# Reading a nanobody interface against a Staphylococcaceae Staygreen domain protein

The target is a Staygreen protein domain-containing protein from Staphylococcaceae, possibly just one domain of it: MGLDMYIYLEDKETKEVIEYSYYRKFNALQGYFVKQYELENCGKVQLTYEMINDIYLMLNEIRHNPEKAHLLMPTFPGPFFGSYKYDQIYHAYVHQAAGDFYHAKFLDYEKYNLYFSSDW

The starting binder is a 120-residue nanobody (VHH): QVQLQESGGGLVQAGGSLRLSCAASGRTDNTKIVAWFRQTPGKEREFVAAIYLRNGGTLYADSVKGRLTISRGNAKNTVSLQMNVLKPDDTAVYYCAAVSINDTSASVYWGQGTQVTVSS

A model of the two together, with the target as the first chain:
């Protein structure tokens, strides 16, 4: 039970789908997608380069300035969404997601679609 | 650079209302999120509410949900915090903050704060 979050690639030609990243109960990132991009339960949001770059820059700022976490990527309450503290686990996910979104900036968007989805 | 100016603070009796305003000037086209925080002496700044300017999504701290409302203000580049059914525990300096994201960085800008005092 709880929040599962996925980033996946779709090859535009073959329609093959590959999991790119997975997060469990990183509710801050979930909240950003719900509030900024209107993500619905079991829905998906197609990621553009601008969205990926914006998210990377916010995560990277938190990584270097952890005291800004609750301003840049606030925790987001929901059923079984995990901890709402800006603790060691929160910052571990920030570090992981910053890397994932950084590398996503260099994907071949002529060949692939990239999506964020979650369920709970 | 973004400059923020809060207004609307003051003294009010418990159960009363105040409307705070945050006016932004400078390079406001990159601002993605505007938030309100509050601080009592000896404590860290506490999140109150945020508005995501792209689609108008809002987020509230549990302690203020149902009593405080963040919205776009009537004037251009203005965000408001309507504060109803005020309690002595709401006494604090209220700060407006803005998250701006350009091509290379995410930045946080703060206003100077406005005092809200709720008498019993």

Residues are numbered sequentially along each chain, not by an antibody scheme. Every structure here is modeled, and every verdict on binding is a prediction from those models, not a measurement.

The site is mostly helical. The nanobody's CDR2 loop lies against target Y32, K35, Q36, Y37 and E38 and reaches P74 and F76. CDR3 covers target N53, D54, L57, M58, L71 and L72. In CDR1, binder K32 forms salt bridges with target E50 and D54, while framework F37 rests on target H70 and L71.

Each mutant is compared with its parent, the best design so far. Replacements always refer to the binder.

## 1. Y52->H

Against the target, the Y52->H mutant is predicted to perform far worse than the parent. The CDR2 tyrosine packs against target Y32, K35 and Q36, whereas the histidine mutant has no reliable modeled pose. Histidine's smaller, more polar ring probably cannot cover the same surface.

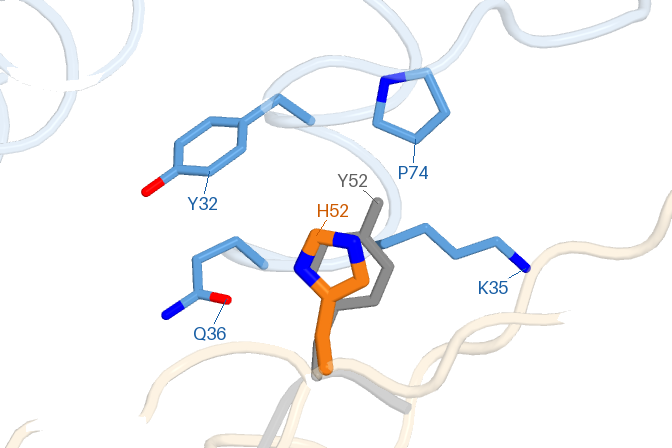
Y52->H beside target Y32, K35, Q36 and P74, with the old side chain gray, the new one orange and target residues blue. The close-ups each come from a single predicted structure, whose polar contacts are dashed; the text counts only contacts that most of the models share.

## 2. T104->V

My read on T104->V is probably no real difference in predicted affinity. This CDR3 residue only grazes target L57, before and after. Exchanging a hydroxyl for a methyl keeps the shape and seems to matter little at the rim of the interface. The parent stays.

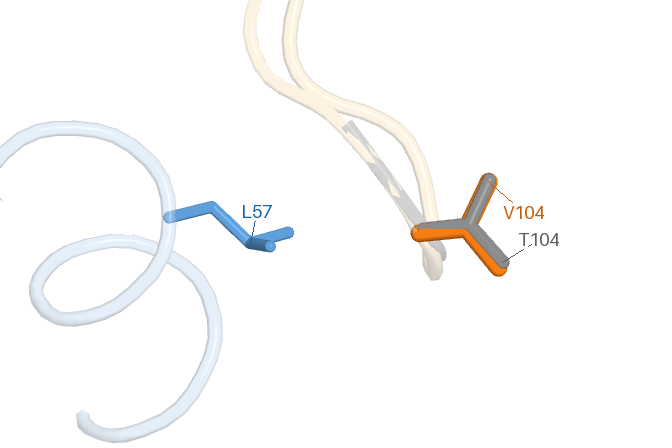
T104->V near target L57.

## 3. T58->Y + L59->I + V108->I

Scoring T58->Y + L59->I + V108->I suggests poorer binding to the target. In the parent's CDR2, the T58 backbone hydrogen-bonds to target K35, and L59 lies on target P74 and F76. In CDR3, V108 sits against target L71 and L72. The mutant cannot be placed with confidence, and this result alone cannot assign blame among its replacements.

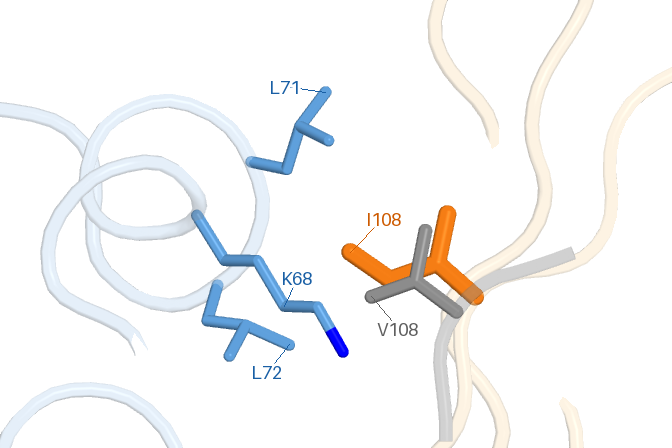
V108->I with target K68, L71 and L72.

## 4. L59->V

With L59->V, the binder is predicted to rank below the parent. Leucine reaches target P74 and F76, a proline ring and an aromatic ring that suit a nonpolar partner. Valine gives no dependable pose. It is also nonpolar, but it is shorter and branches next to the backbone, so it may fit this surface poorly.

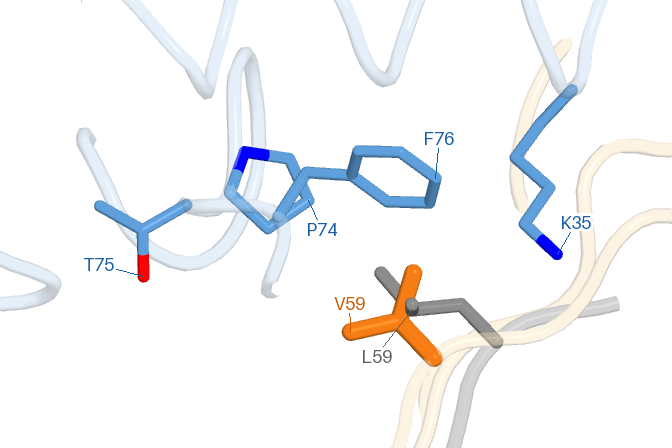
L59->V with target K35, P74, T75 and F76.

## 5. G57->D

Against the parent, G57->D likely loses on predicted binding. The CDR2 glycine just brushes target K35, and the mutant's pose is uncertain. An aspartate near a lysine looks attractive on paper, but glycine may be supplying a backbone shape or close approach that aspartate disrupts.

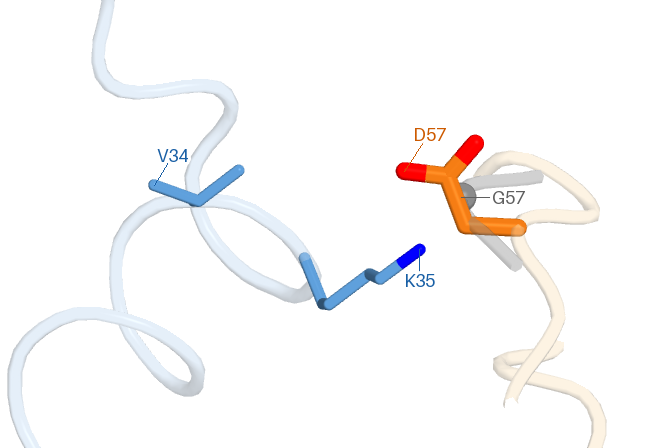
G57->D beside target V34 and K35.

## 6. T58->D

The T58->D mutant is predicted to perform on par with the parent. Its hydrogen bond to target K35 survives, as is reasonable for a bond made by the binder's backbone. Elsewhere, binder K32 loses its salt bridge to target E50 without an evident net cost. The added charge brings no apparent gain, and threonine stays.

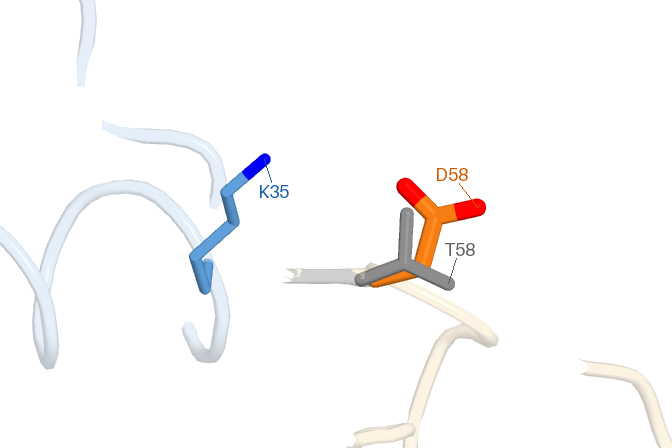
T58->D next to target K35.

## 7. L59->I

I read L59->I as a probable loss in predicted affinity. Leucine's packing on target P74 and F76 again gives way to an unreliable pose. Isoleucine matches leucine in size but branches early like valine, which suggests that shape matters here. This replacement could by itself explain mutant 3, though it does not clear the other two.

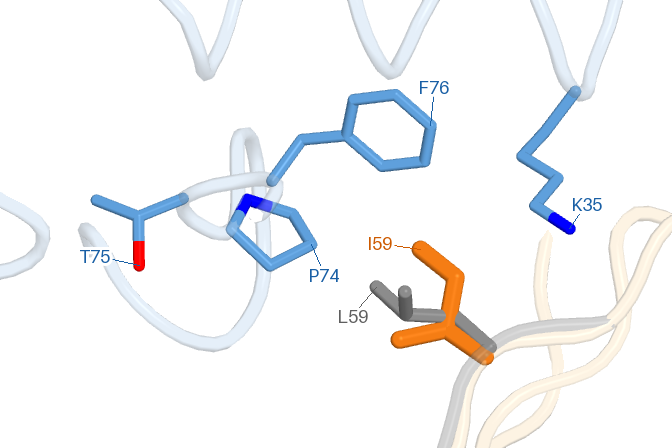
L59->I with target K35, P74, T75 and F76.

## 8. I101->D

For I101->D, the models suggest much poorer binding. In CDR3, I101 nestles against target D54, L57 and M58, and with aspartate no convincing pose emerges. A carboxylate here would face two hydrophobic side chains and another negative charge, so the cost of shedding water and repulsion could both contribute.

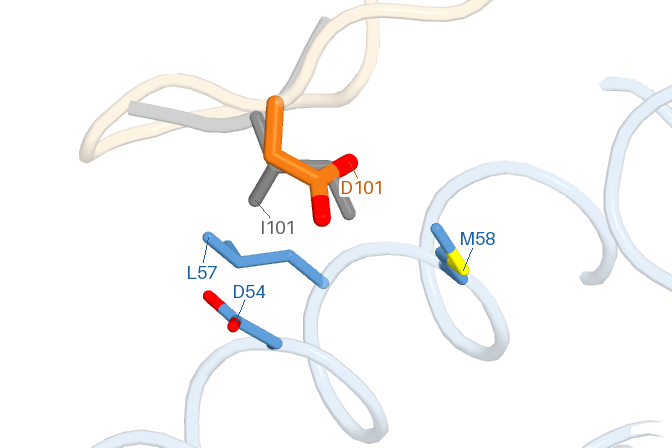
I101->D among target D54, L57 and M58.

## 9. I101->V

With I101->V, the binder is predicted to rank above the parent. Valine keeps the packing against target D54, L57 and M58, while binder N55 loses its hydrogen bond to target E38. These contacts do not explain the gain, though a slightly smaller nonpolar group may settle more comfortably. This mutant becomes the parent.

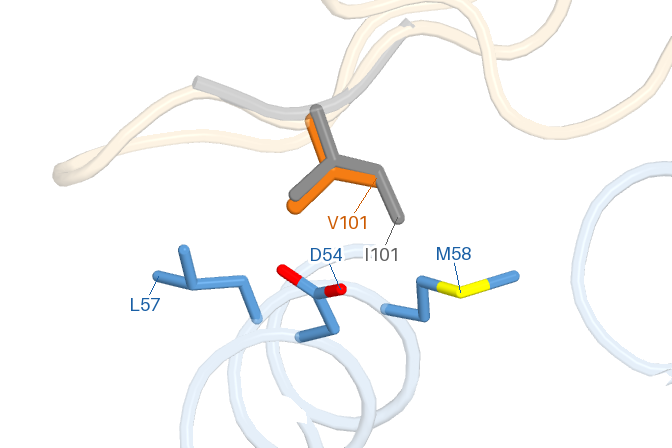
I101->V among target D54, L57 and M58.

## 10. T58->D + A97->Q + T104->Y

Against the parent, T58->D + A97->Q + T104->Y likely loses heavily on predicted binding. The parent's T58 backbone bonds to target K35, while in CDR3, A97 lightly touches target L71 and T104 grazes target L57. The mutant has no trustworthy pose. T58->D was tolerated alone in the earlier parent, so suspicion falls on the bulkier glutamine and tyrosine, but neither is isolated.

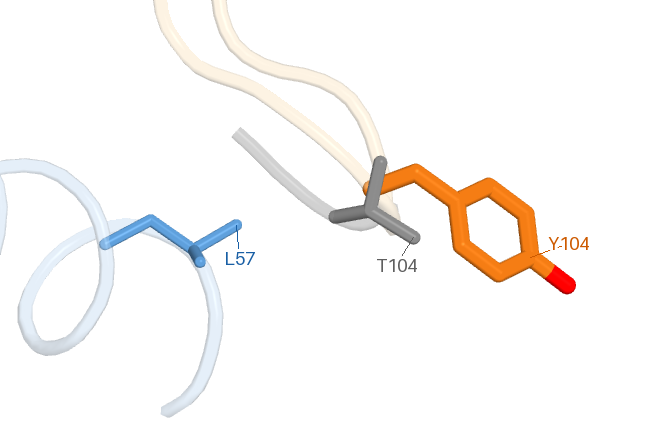
T104->Y near target L57, with the mutant laid onto the parent's pose.

## 11. Y52->G

Against the target, the Y52->G mutant is expected to perform far worse than the parent. Glycine removes the whole side chain that lay against target Y32, K35 and Q36, and the pose becomes uncertain. Together with the histidine result, this suggests that the large ring anchors CDR2.

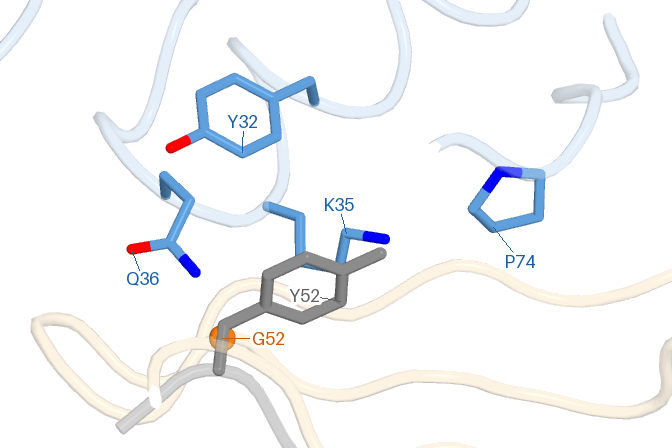
Y52->G beside target Y32, K35, Q36 and P74.

## 12. N55->V

My read on N55->V is a probable gain in predicted affinity. In CDR2, asparagine hydrogen-bonds to the backbone of target Q36 and packs against Q36 and E38. Valine gives up that bond but keeps the packing, and the backbones of binder K32 and R54 now bond to target Q36. Removing asparagine may let the surrounding loops engage that glutamine better. V55 is carried forward.

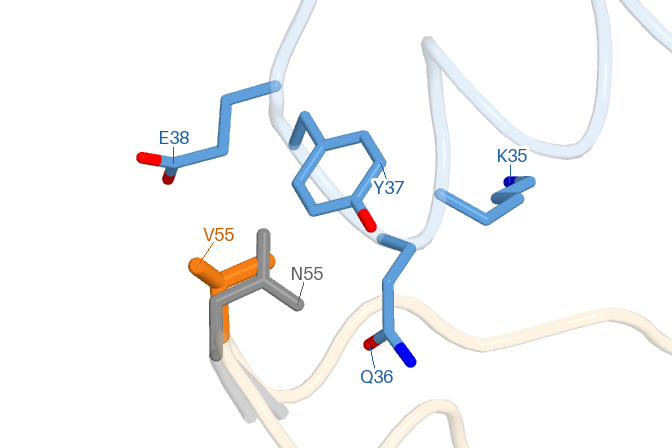
N55->V with target K35, Q36, Y37 and E38.

## 13. V55->G

Scoring V55->G suggests better binding to the target. Valine's packing on target Q36 and E38 gives way to hydrogen bonding from the glycine backbone to Q36, including a main-chain to main-chain bond. The previous gain therefore probably owed little to valine's hydrophobicity. Both steps fit a loop that benefits from bringing its backbone close to target Q36. G55 joins the parent.

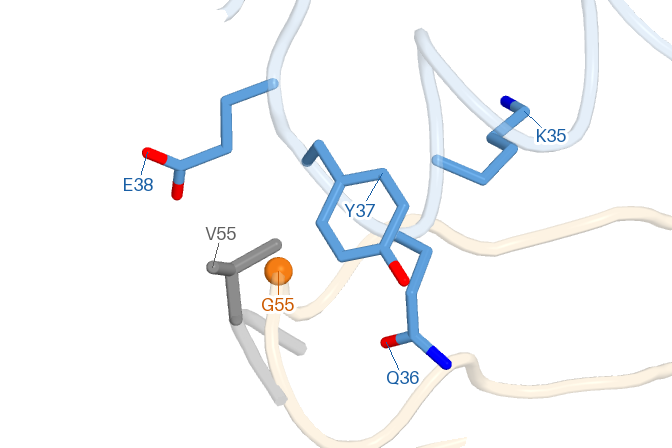
V55->G with target K35, Q36, Y37 and E38.

## 14. V108->I

With V108->I, the binder is predicted to rank alongside the parent. Isoleucine keeps this CDR3 position against target L71 and L72 and also reaches K68. Either branched side chain seems to cover the leucines adequately, so an added contact need not mean an improvement. Valine is retained.

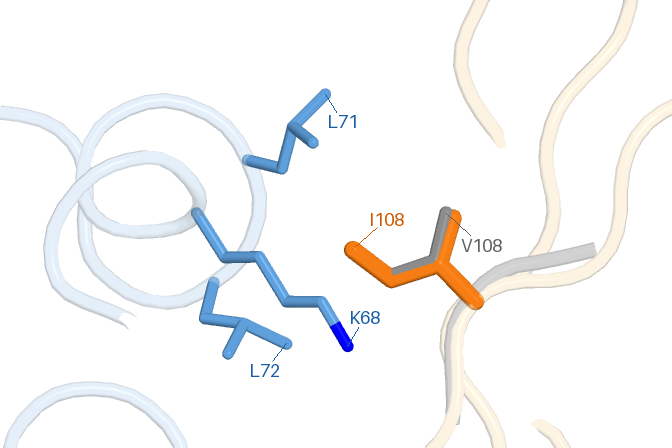
V108->I with target K68, L71 and L72.

## 15. N102->T

Against the parent, N102->T likely ties on predicted binding. The CDR3 asparagine skims target N53 and L57, and threonine adds only a glancing contact with target D54. Neither small polar residue is much engaged, which probably explains the indifference. The parent is unchanged.

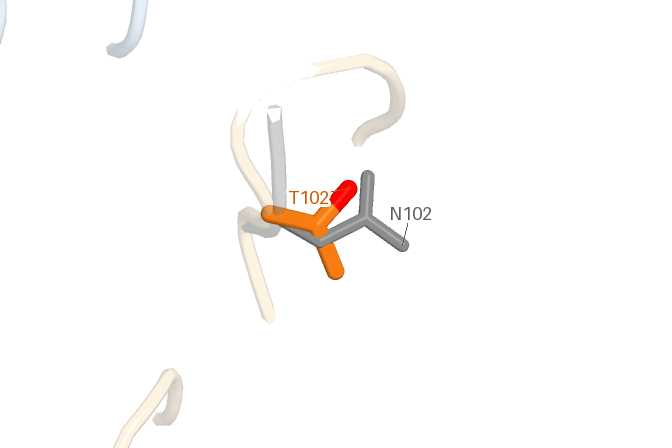
N102->T, with no target residue near enough to be drawn.

## 16. R54->K

The R54->K mutant is expected to perform on par with the parent. Both CDR2 residues hydrogen-bond to target Q36 through their backbone and pack against target Q36 and Y37. Lysine preserves the long chain and positive charge, so arginine's guanidinium group appears unnecessary. R54 nonetheless stays.

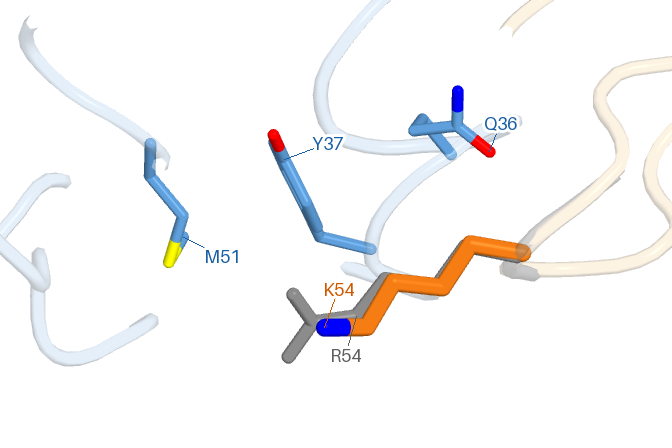
R54->K with target Q36, Y37 and M51.

## 17. T31->I + L53->W + A106->V

I read T31->I + L53->W + A106->V as a probable gain in predicted affinity. Position 31 in CDR1 makes no consistent target contact either way. In CDR2, L53 only brushes target Q36, whereas W53 bonds to it through the backbone. In CDR3, A106 packs on target L57 and M58, and valine extends that contact to E61 and L72. Binder V99 also gains packing on target L71 as binder W110 loses it.

Fuller coverage of the hydrophobic patch and better seating of CDR2 are both plausible causes, but no replacement is tested alone. All three pass into the parent.

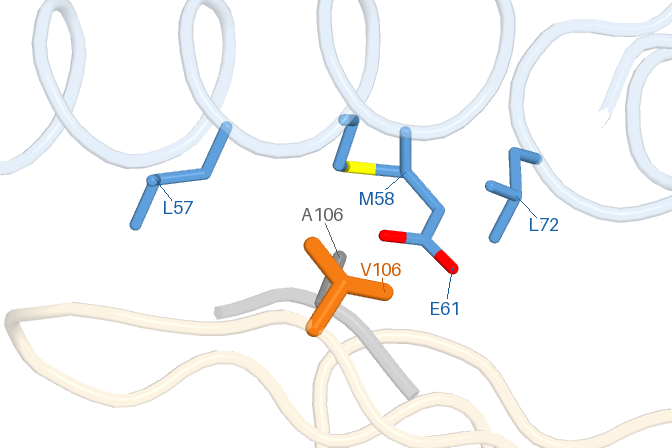
A106->V with target L57, M58, E61 and L72.

## 18. Y52->N

For Y52->N, the models suggest much poorer binding. Asparagine still packs on target K35 and Q36 and even hydrogen-bonds to Q36, but the contact with target Y32 disappears. So do the backbone bonds from binder K32, W53 and R54 to target Q36. The tyrosine ring thus seems to position its neighbors as well as making contacts of its own, a role consistent with the histidine and glycine results.

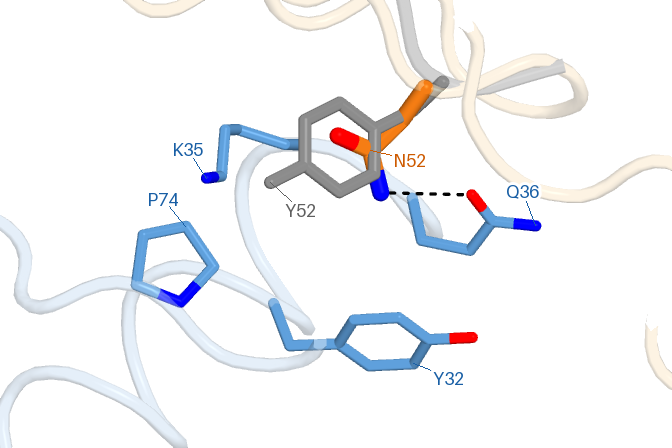
Y52->N beside target Y32, K35, Q36 and P74.

## 19. D103->T

With D103->T, the binder is predicted to rank level with the parent. Either CDR3 residue hydrogen-bonds to target N53 through its backbone. As at position 58, the main chain makes the bond, and the side chain's charge seems to matter little. D103 is kept.

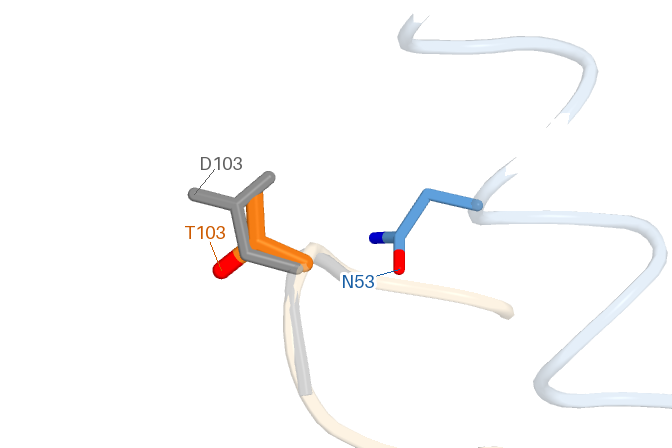
D103->T next to target N53.

## The best design and what the target wants

The best design overall is mutant 17: QVQLQESGGGLVQAGGSLRLSCAASGRTDNIKIVAWFRQTPGKEREFVAAIYWRGGGTLYADSVKGRLTISRGNAKNTVSLQMNVLKPDDTAVYYCAAVSVNDTSVSVYWGQGTQVTVSS

Relative to the start, it carries T31->I + L53->W + N55->G + I101->V + A106->V. It is predicted to bind far better, and its interface is modeled with confidence.

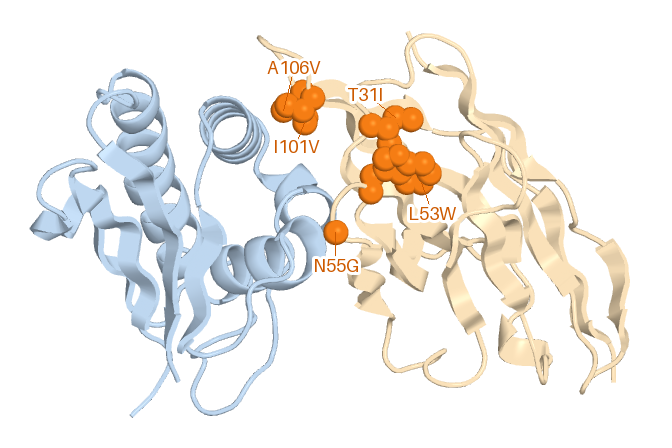
The final complex, with the target pale blue, the binder pale orange and side chains that differ from the start as orange spheres.

Around target Y32, K35 and Q36, the predictions favor a large aromatic anchor with a closely approaching backbone. Binder Y52 supplies the anchor, and glycine is the best residue tried at 55 and preferable to aspartate at 57. The backbones of binder K32, W53, R54 and G55 bond to target Q36, and those of binder G57 and T58 to target K35. Leucine is the favored shape at binder position 59, against target P74. Binder K32 also pairs with target E50 and D54, a sensible charge match, although that lysine is never replaced.

Over target L57, M58, L71 and L72, the predictions favor compact nonpolar side chains. The best design has valines at binder positions 99, 101, 106 and 108, supported by framework F37. Valine's advantage is isolated only at 101, and isoleucine serves equally well at 108. Binder positions 54, 58, 102, 103 and 104, which bond through backbone or sit at the rim, accept the modest single replacements tried.

The predictions argue against shrinking binder Y52, putting aspartate at 57 or 101, or using valine or isoleucine at 59. Added bulk at 97 and 104 is also suspect, though it is tested only in combination.